# Fitting a nanobody to a pRiA4b Orf3-like domain

This site mixes acidic loops with aromatic and aliphatic side chains, so a binder has to cover nonpolar surface without stranding carboxylates away from water. The target is the plasmid pRiA4b Orf3-like domain-containing protein of Schleiferilactobacillus harbinensis, and the binder is a nanobody. All structures here are computed, so every effect on binding is a prediction rather than a measurement.

Target sequence: MSKEKQYLQLKIQLQHEKPAVWRRVIVPDTMHLDQLHVVIQVVFAWDNSHIDQFWNTQSRDFLYVPYIDDDLPADQALTSKTMVWSALESGNLIYDFDFESELDQRIHLEKIVNADALTGQPAPRCIAGRGTNPYGDQEFDLDQINDRLKAAFLTENTVAQDCDLTEGNGYW

Starting nanobody: EVQLVESGGGLVQPGRSLTLSCAASGFLSPKSTMGWYRQAPGKQRELVAAIAAGRTFYADSVKGRFTISRDNAKNSIYLQMNSLRPEDTALYYCAAKEIFTRKVYWGQGTQVTVSS

In silico complex, binder last:
């Protein structure tokens, strides 16, 4: 039994953009898809103004959705209850945001890493990227993205947060 | 090929209501996302409301005033617009995204004008 935290290195790439527009992020292995949704919105500087969902390239009829107005259909699951690692088991994920097809993004698990990949910074963390986001004219700016990720995922520092550093599930 | 045809736009006074309709010709899976965008002169097109299998979404500016609904048997969606304001004035577009092909279809748009 290891208490070492494990992290997922993910590449998130727009499917139809040339030259390629992508971001590489490190996220906790316990992250759920609703949190990955936030990561994606931040690393591409989007404003969460559209309907969104995920699906696996190997199970195109099965959708991961942020909510359901009625009873959950058998071919859907809630993003808040689905771990990113589990959703990637059989293939890549597609993140479907907005009707414009150029915003579909492929999410690929590149490798599992330990905390060293974070270089002393909290997860989730963007570690590389390329290209201007499709709605903006901002060039890729790693420091700006990571400042925004910190704001989106950090709670205010407390002694309780520091004590959680011995567990693998405290970061996001 | 899928074609989307909007109807129901017009000129109305502030505080009144309109219902927009959008009918799709051709096959769309009931799991496809359909929705309404709008574009005012000189502004970017924005999502107003969307409906997917089991879910609805509304822009903050229209929550509580607009209601989207879908009739899968008729391949149609509707937008009930209540308490209309001058800032709702725009060309309203129906859109659909087919779940398997990911192809996006757009209507020609229907004008809604709310006189101030």
């Amino acid at each position: 039994m290891s208490k070492e935290k494990q992290y997922l290195q993910l590449k998130i790439q727009l499917q139809h953009e040339k030259p390629a527009v992508w971001r590489r992020v490190i996220v906790p292995d316990t992250m759920h898809l609703d949190q990955l949704h936030v990561v994606i919105q931040v690393v591409f500087a989007w404003d969460n103004s559209h309907i969104d969902q995920f699906w696996n390239t190997q199970s195109r009829d099965f959708l991961y959705v942020p909510y359901i107005d009625d009873d959950l259909p058998a071919d859907q699951a809630l993003t808040s209850k689905t771990m990113v690692w589990s959703a990637l088991e059989s293939g890549n994920l597609i993140y479907d945001f907005d009707f414009e097809s150029e915003l579909d993004q492929r999410i690929h698990l590149e490798k599992i890493v330990n905390a060293d990949a974070l270089t002393g910074q909290p997860a989730p963390r963007c570690i590389a990227g390329r290209g201007t986001n499709p709605y903006g004219d901002q060039e890729f700016d790693l420091d700006q993205i990571n400042d925004r990720l910190k704001a989106a995922f950090l709670t205010e520092n407390t002694v309780a947060q520091d004590c959680d550093l011995t567990e693998g599930n405290g970061y996001w | 090929e899928v074609q989307l045809v909007e109807s129901g736009g017009g000129l109305v006074q502030p505080g009144r209501s309109l219902t927009l309709s959008c009918a799709a010709s051709g096959f769309l899976s009931p799991k496809s996302t359909m929705g309404w965008y709008r574009q005012a002169p000189g502004k970017q097109r924005e999502l107003v409301a969307a409906i997917a299998a089991g879910r609805t979404f509304y822009a903050d500016s229209v929550k509580g005033r607009f209601t989207i609904s879908r009739d899968n048997a008729k391949n149609s969606i509707y937008l009930q617009m209540n308490s209309l304001r001058p800032e709702d004035t725009a060309l309203y577009y129906c859109a659909a995204k087919e779940i398997f092909t990911r192809k996006v279809y757009w209507g020609q748009g229907t004008q809604v004008t709310v006189s101030s």

Numbering is sequential along each chain and follows no antibody scheme. Each mutant is made from and compared with the reference, the best design so far.

## R55S

The binder's R55, in CDR2, lies against target I51 and the V65 to I68 stretch, hydrogen bonding to Q53 and the D52 backbone. With serine there, the mutant scores below the reference. Its binding mode is too uncertain to read, but serine is presumably too short to replace those contacts.

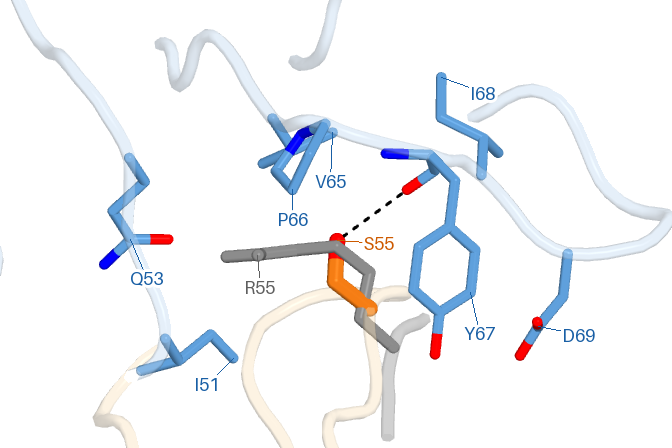
R55S beside target I51, Q53 and V65 to D69, with the old side chain gray, the new one orange and target residues blue. These views use one predicted model apiece and draw its polar contacts as dashes; the text follows the consensus of the predictions, so the two can differ.

## F57W

Also in CDR2, F57 covers target S49, H50 and I51. Tryptophan scores above phenylalanine, and this mutant becomes the reference. W57 meets the same residues, while binder V104 and W106 gain contact with target E102 and E100, respectively. The larger ring probably covers its patch more fully.

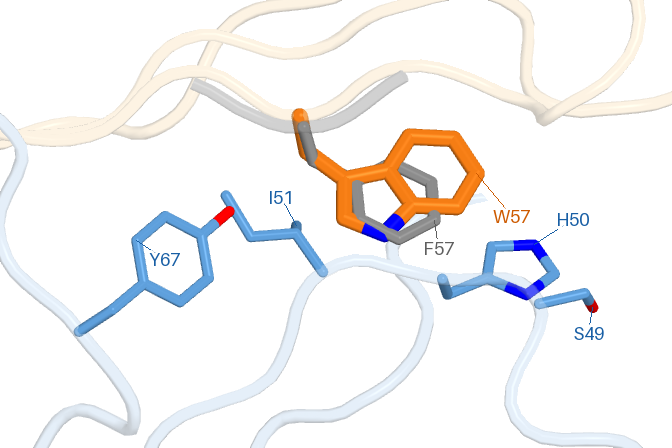
F57W with target S49, H50, I51 and Y67.

## G35L

G35 in CDR1 only grazes target F99. The leucine mutant scores below the reference. L35 does reach F99, but binder Y37 and A95 lose that ring, and binder R102 loses its salt bridge to target D104. The added bulk seems to displace existing packing.

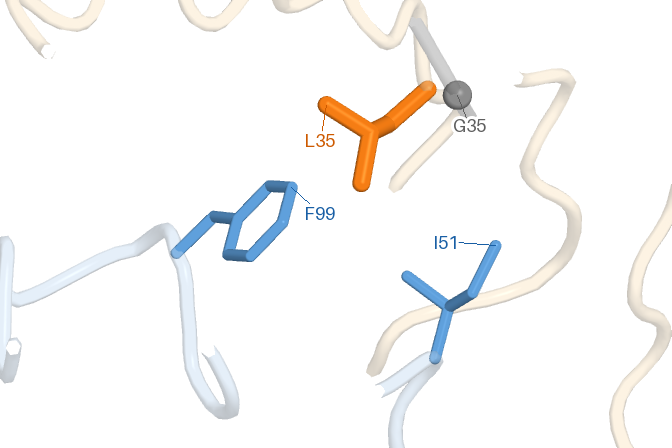
G35L near target I51 and F99.

## R102S

In CDR3, R102 rests against target W55 and D96 and forms salt bridges with D96 and D104. The change to serine scores above the reference and is carried forward. S102 hydrogen bonds to target D104, while binder V104 slips off target F99. Binder K97 already pairs with both aspartates, so a second long cation may cost more in crowding and desolvation than it returns.

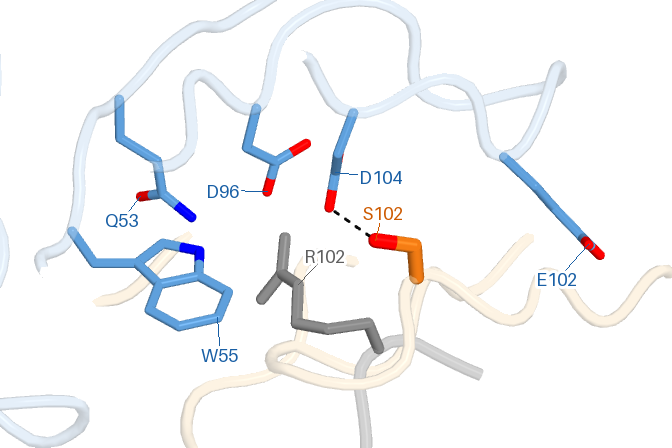
R102S among target W55, D96, E102 and D104.

## T33V

T33 in CDR1 sits against target F99. Valine, nearly the same shape, scores above it and joins the reference. V33 keeps the contact, and replacing a hydroxyl with a methyl likely suits the nonpolar ring.

Elsewhere, binder Y37 gains a hydrogen bond to target D98, binder F100 reaches target L63, and binder V104 returns to F99. Some contacts with target E100 and E102 disappear, so the benefit may not be purely local.

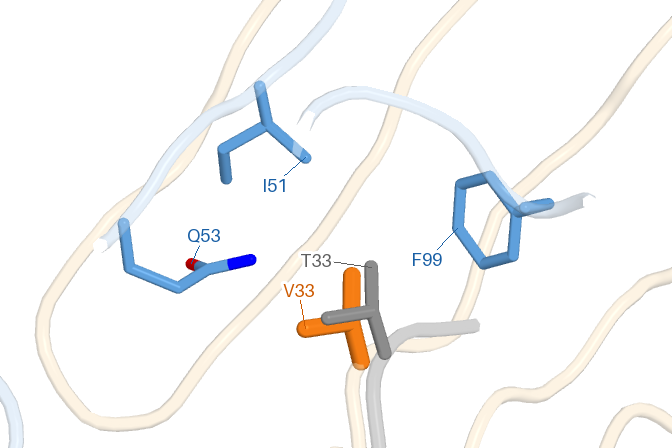
T33V with target I51, Q53 and F99.

## A96M

A96 in CDR3 makes only glancing contact with target F99. Methionine here scores below the reference. It finds no lasting partner, and amid other shifts, binder Y37 loses its bond to target D98 and binder F100 leaves target D61. The harm is probably indirect.

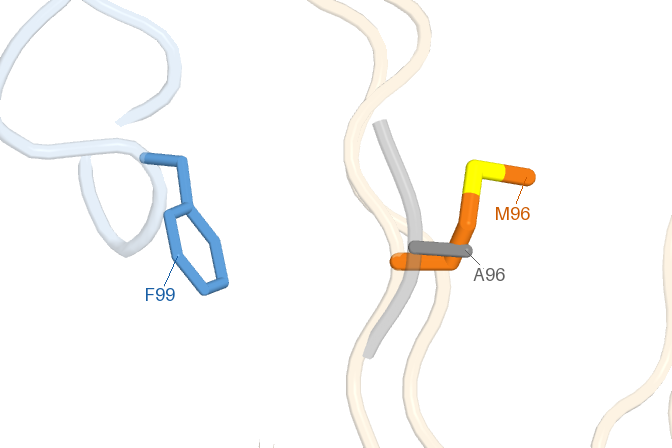
A96M and target F99.

## I99N

The binder's I99, in CDR3, leans on target W55. Changed to asparagine, it scores below the reference. N99 hydrogen bonds to target Q53 but gives up the tryptophan, suggesting that the polar bond does not repay the lost hydrophobic contact.

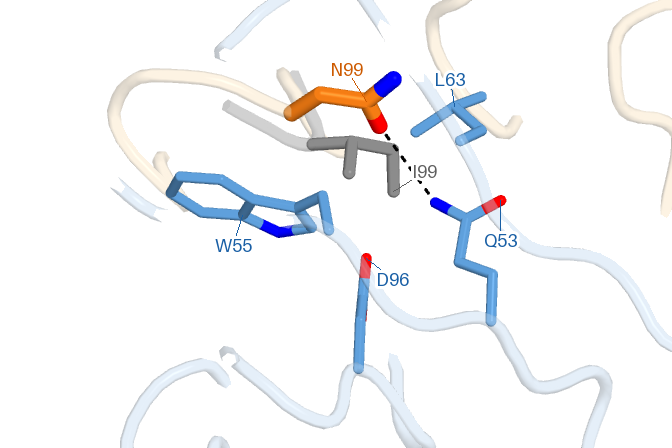
I99N among target Q53, W55, L63 and D96.

## A95V

A95, at the base of CDR3, touches target F99. The valine mutant scores about level with the reference, so alanine stays. V95 meets the same ring, and its extra methyls apparently add little.

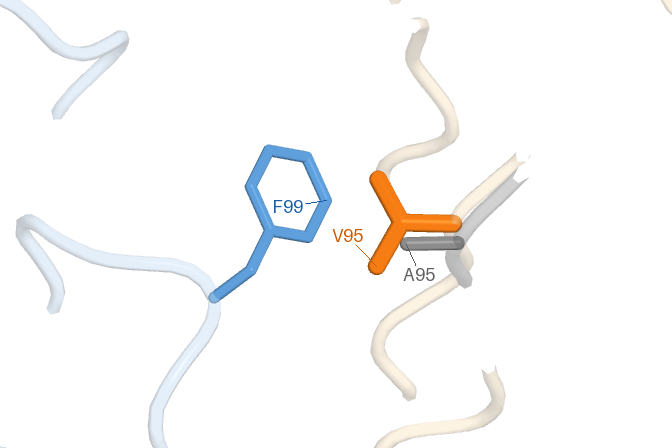
A95V beside target F99.

## F100Y

F100 in CDR3 nestles among target W55, R60, D61 and L63. Adding a hydroxyl gives a mutant that scores below the reference. Y100 retains W55 and R60 and hydrogen bonds to D61 and the R60 backbone, but loses its packing against D61 and L63. Binder Y37, A50 and K97 also lose contacts. The new bonds may hold the ring in a less favorable position.

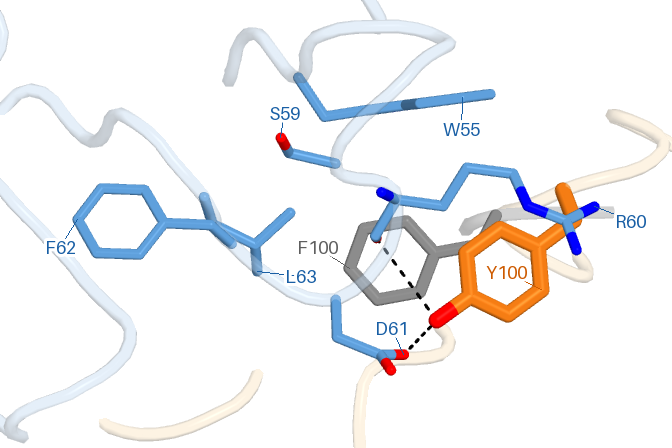
F100Y with target W55 and S59 to L63.

## R55N

In the current reference, binder R55 spans target I51, V65, Y67 and I68 and still bonds to Q53 and the D52 backbone. Asparagine scores far below it. No reliable placement emerges for this mutant, so I can only infer that a short amide lacks the necessary reach.

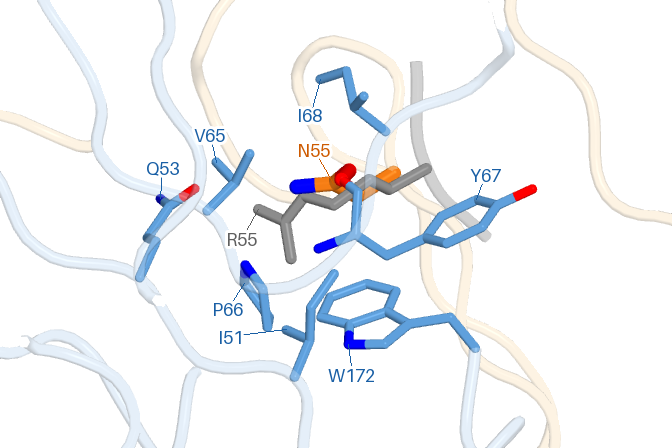
R55N near target I51, Q53 and V65 to I68.

## F100T

Threonine replaces the binder's F100 ring, which contacts target W55, R60, D61 and L63. The result scores below the reference. T100 merely brushes R60, and although binder K31 now lies against D61 and L63, that apparently cannot make up for the missing ring.

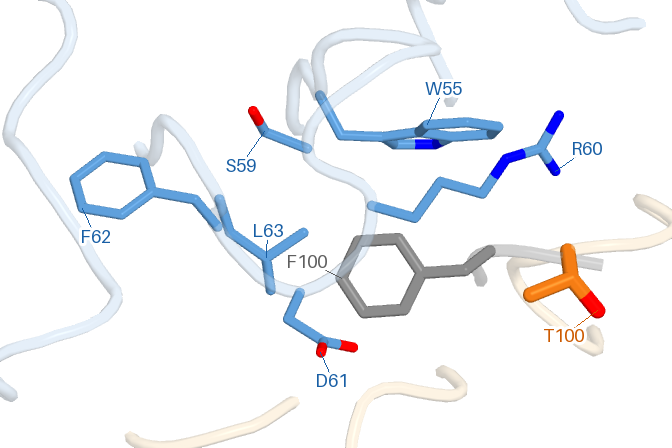
F100T beside target W55, R60, D61 and L63.

## R55F

Phenylalanine replaces binder R55, which combines nonpolar contacts around target I51 and V65 with bonds to Q53 and the D52 backbone. This mutant scores far below the reference. F55 lies against target I51, V65, P66 and Y67 but makes neither hydrogen bond, and binder Y37 loses its bonds to target H50 and D98. Taken with serine and asparagine, this suggests that the position needs both length and a hydrogen-donating tip.

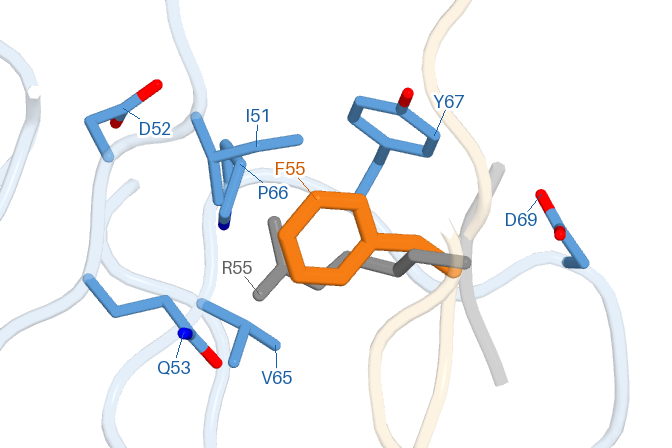
R55F with target I51, D52, Q53 and V65 to Y67.

## F100L

Leucine offers an aliphatic alternative to binder F100 against target W55, R60, D61 and L63. It scores below the reference. Of those partners, L100 keeps only R60, so hydrophobicity alone seems insufficient without the broad, flat ring.

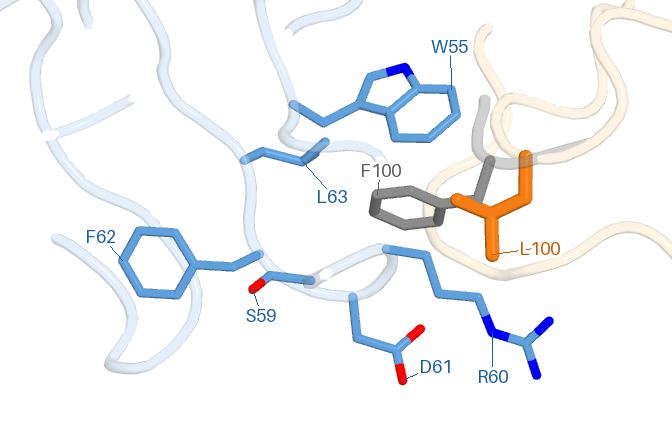
F100L among target W55, R60, D61 and L63.

## S102K

Binder S102 hydrogen bonds to target D104. With lysine in its place, the design scores far below the reference. K102 forms a salt bridge with target D96 and touches D104, but binder K97 loses its packing against D96, and binder Y37 and F100 also lose contacts. As with arginine, a long cation here may compete with K97.

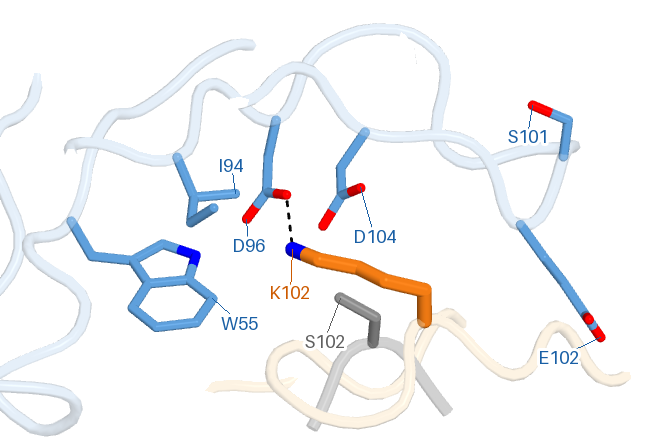
S102K near target W55, D96, E102 and D104.

## T56Y

T56 in CDR2 hydrogen bonds through its backbone to target Y67 and D69, and through its hydroxyl to D69. The tyrosine mutant scores below the reference. The backbone bonds survive and binder G54 gains one to target D70, but the ring simply rests against D69. Losing the short hydroxyl's bond is the likely cost.

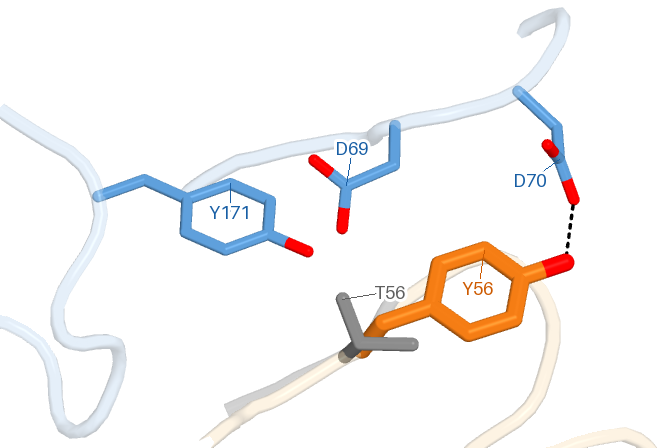
T56Y with target D69, D70 and Y171.

## A96F

Phenylalanine replaces binder A96, which scarcely reaches target F99. This change scores below the reference. Like methionine, F96 makes no persistent target contact, and again binder Y37 loses its bond to target D98 and binder F100 leaves target D61. Bulk here probably disturbs how the nanobody presents other residues.

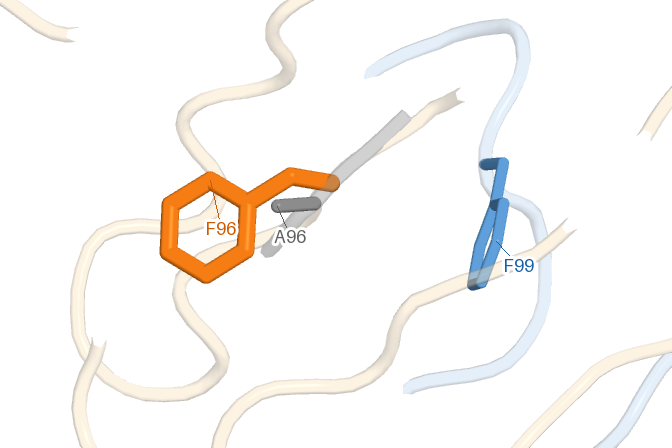
A96F and target F99.

## F57W/R102S/T33V

The best design carries F57W/R102S/T33V. It scores far above the starting nanobody, and its interface is predicted with confidence.

Final nanobody: EVQLVESGGGLVQPGRSLTLSCAASGFLSPKSVMGWYRQAPGKQRELVAAIAAGRTWYADSVKGRFTISRDNAKNSIYLQMNSLRPEDTALYYCAAKEIFTSKVYWGQGTQVTVSS

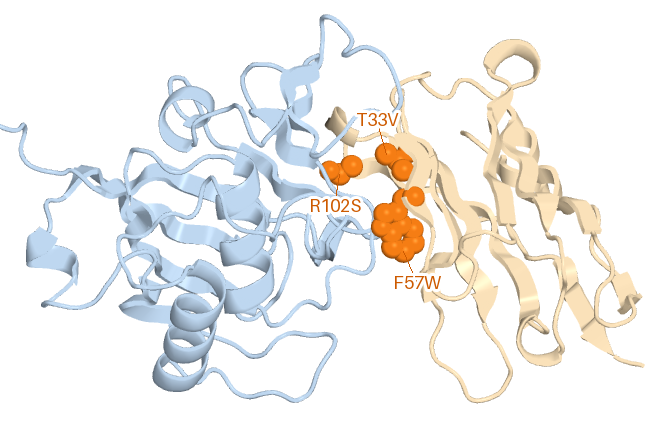
The whole final complex, with the target pale blue, the binder pale orange and the F57W/R102S/T33V side chains as orange spheres.

## What this target wants from a binder

In CDR2, the predictions favor arginine at 55, spanning target I51 and V65 while bonding to Q53 and the D52 backbone. Beside it they favor threonine at 56 for target D69, and tryptophan at 57 over target S49 to I51.

Around target F99, they favor compact nonpolar side chains alongside binder Y37: valine at 33, and alanine or valine at 95. Further along CDR3, the preferred design keeps K97 paired with target D96 and D104, with a small polar serine at 102. Isoleucine at 99 and phenylalanine at 100 cover the surface around target W55.

The models argue against bulk at binder positions 35 and 96, long cations at 102, and replacing R55 or F100. On this acidic surface, an extra salt bridge or hydrogen bond is not expected to strengthen binding if it disturbs packing that already fits.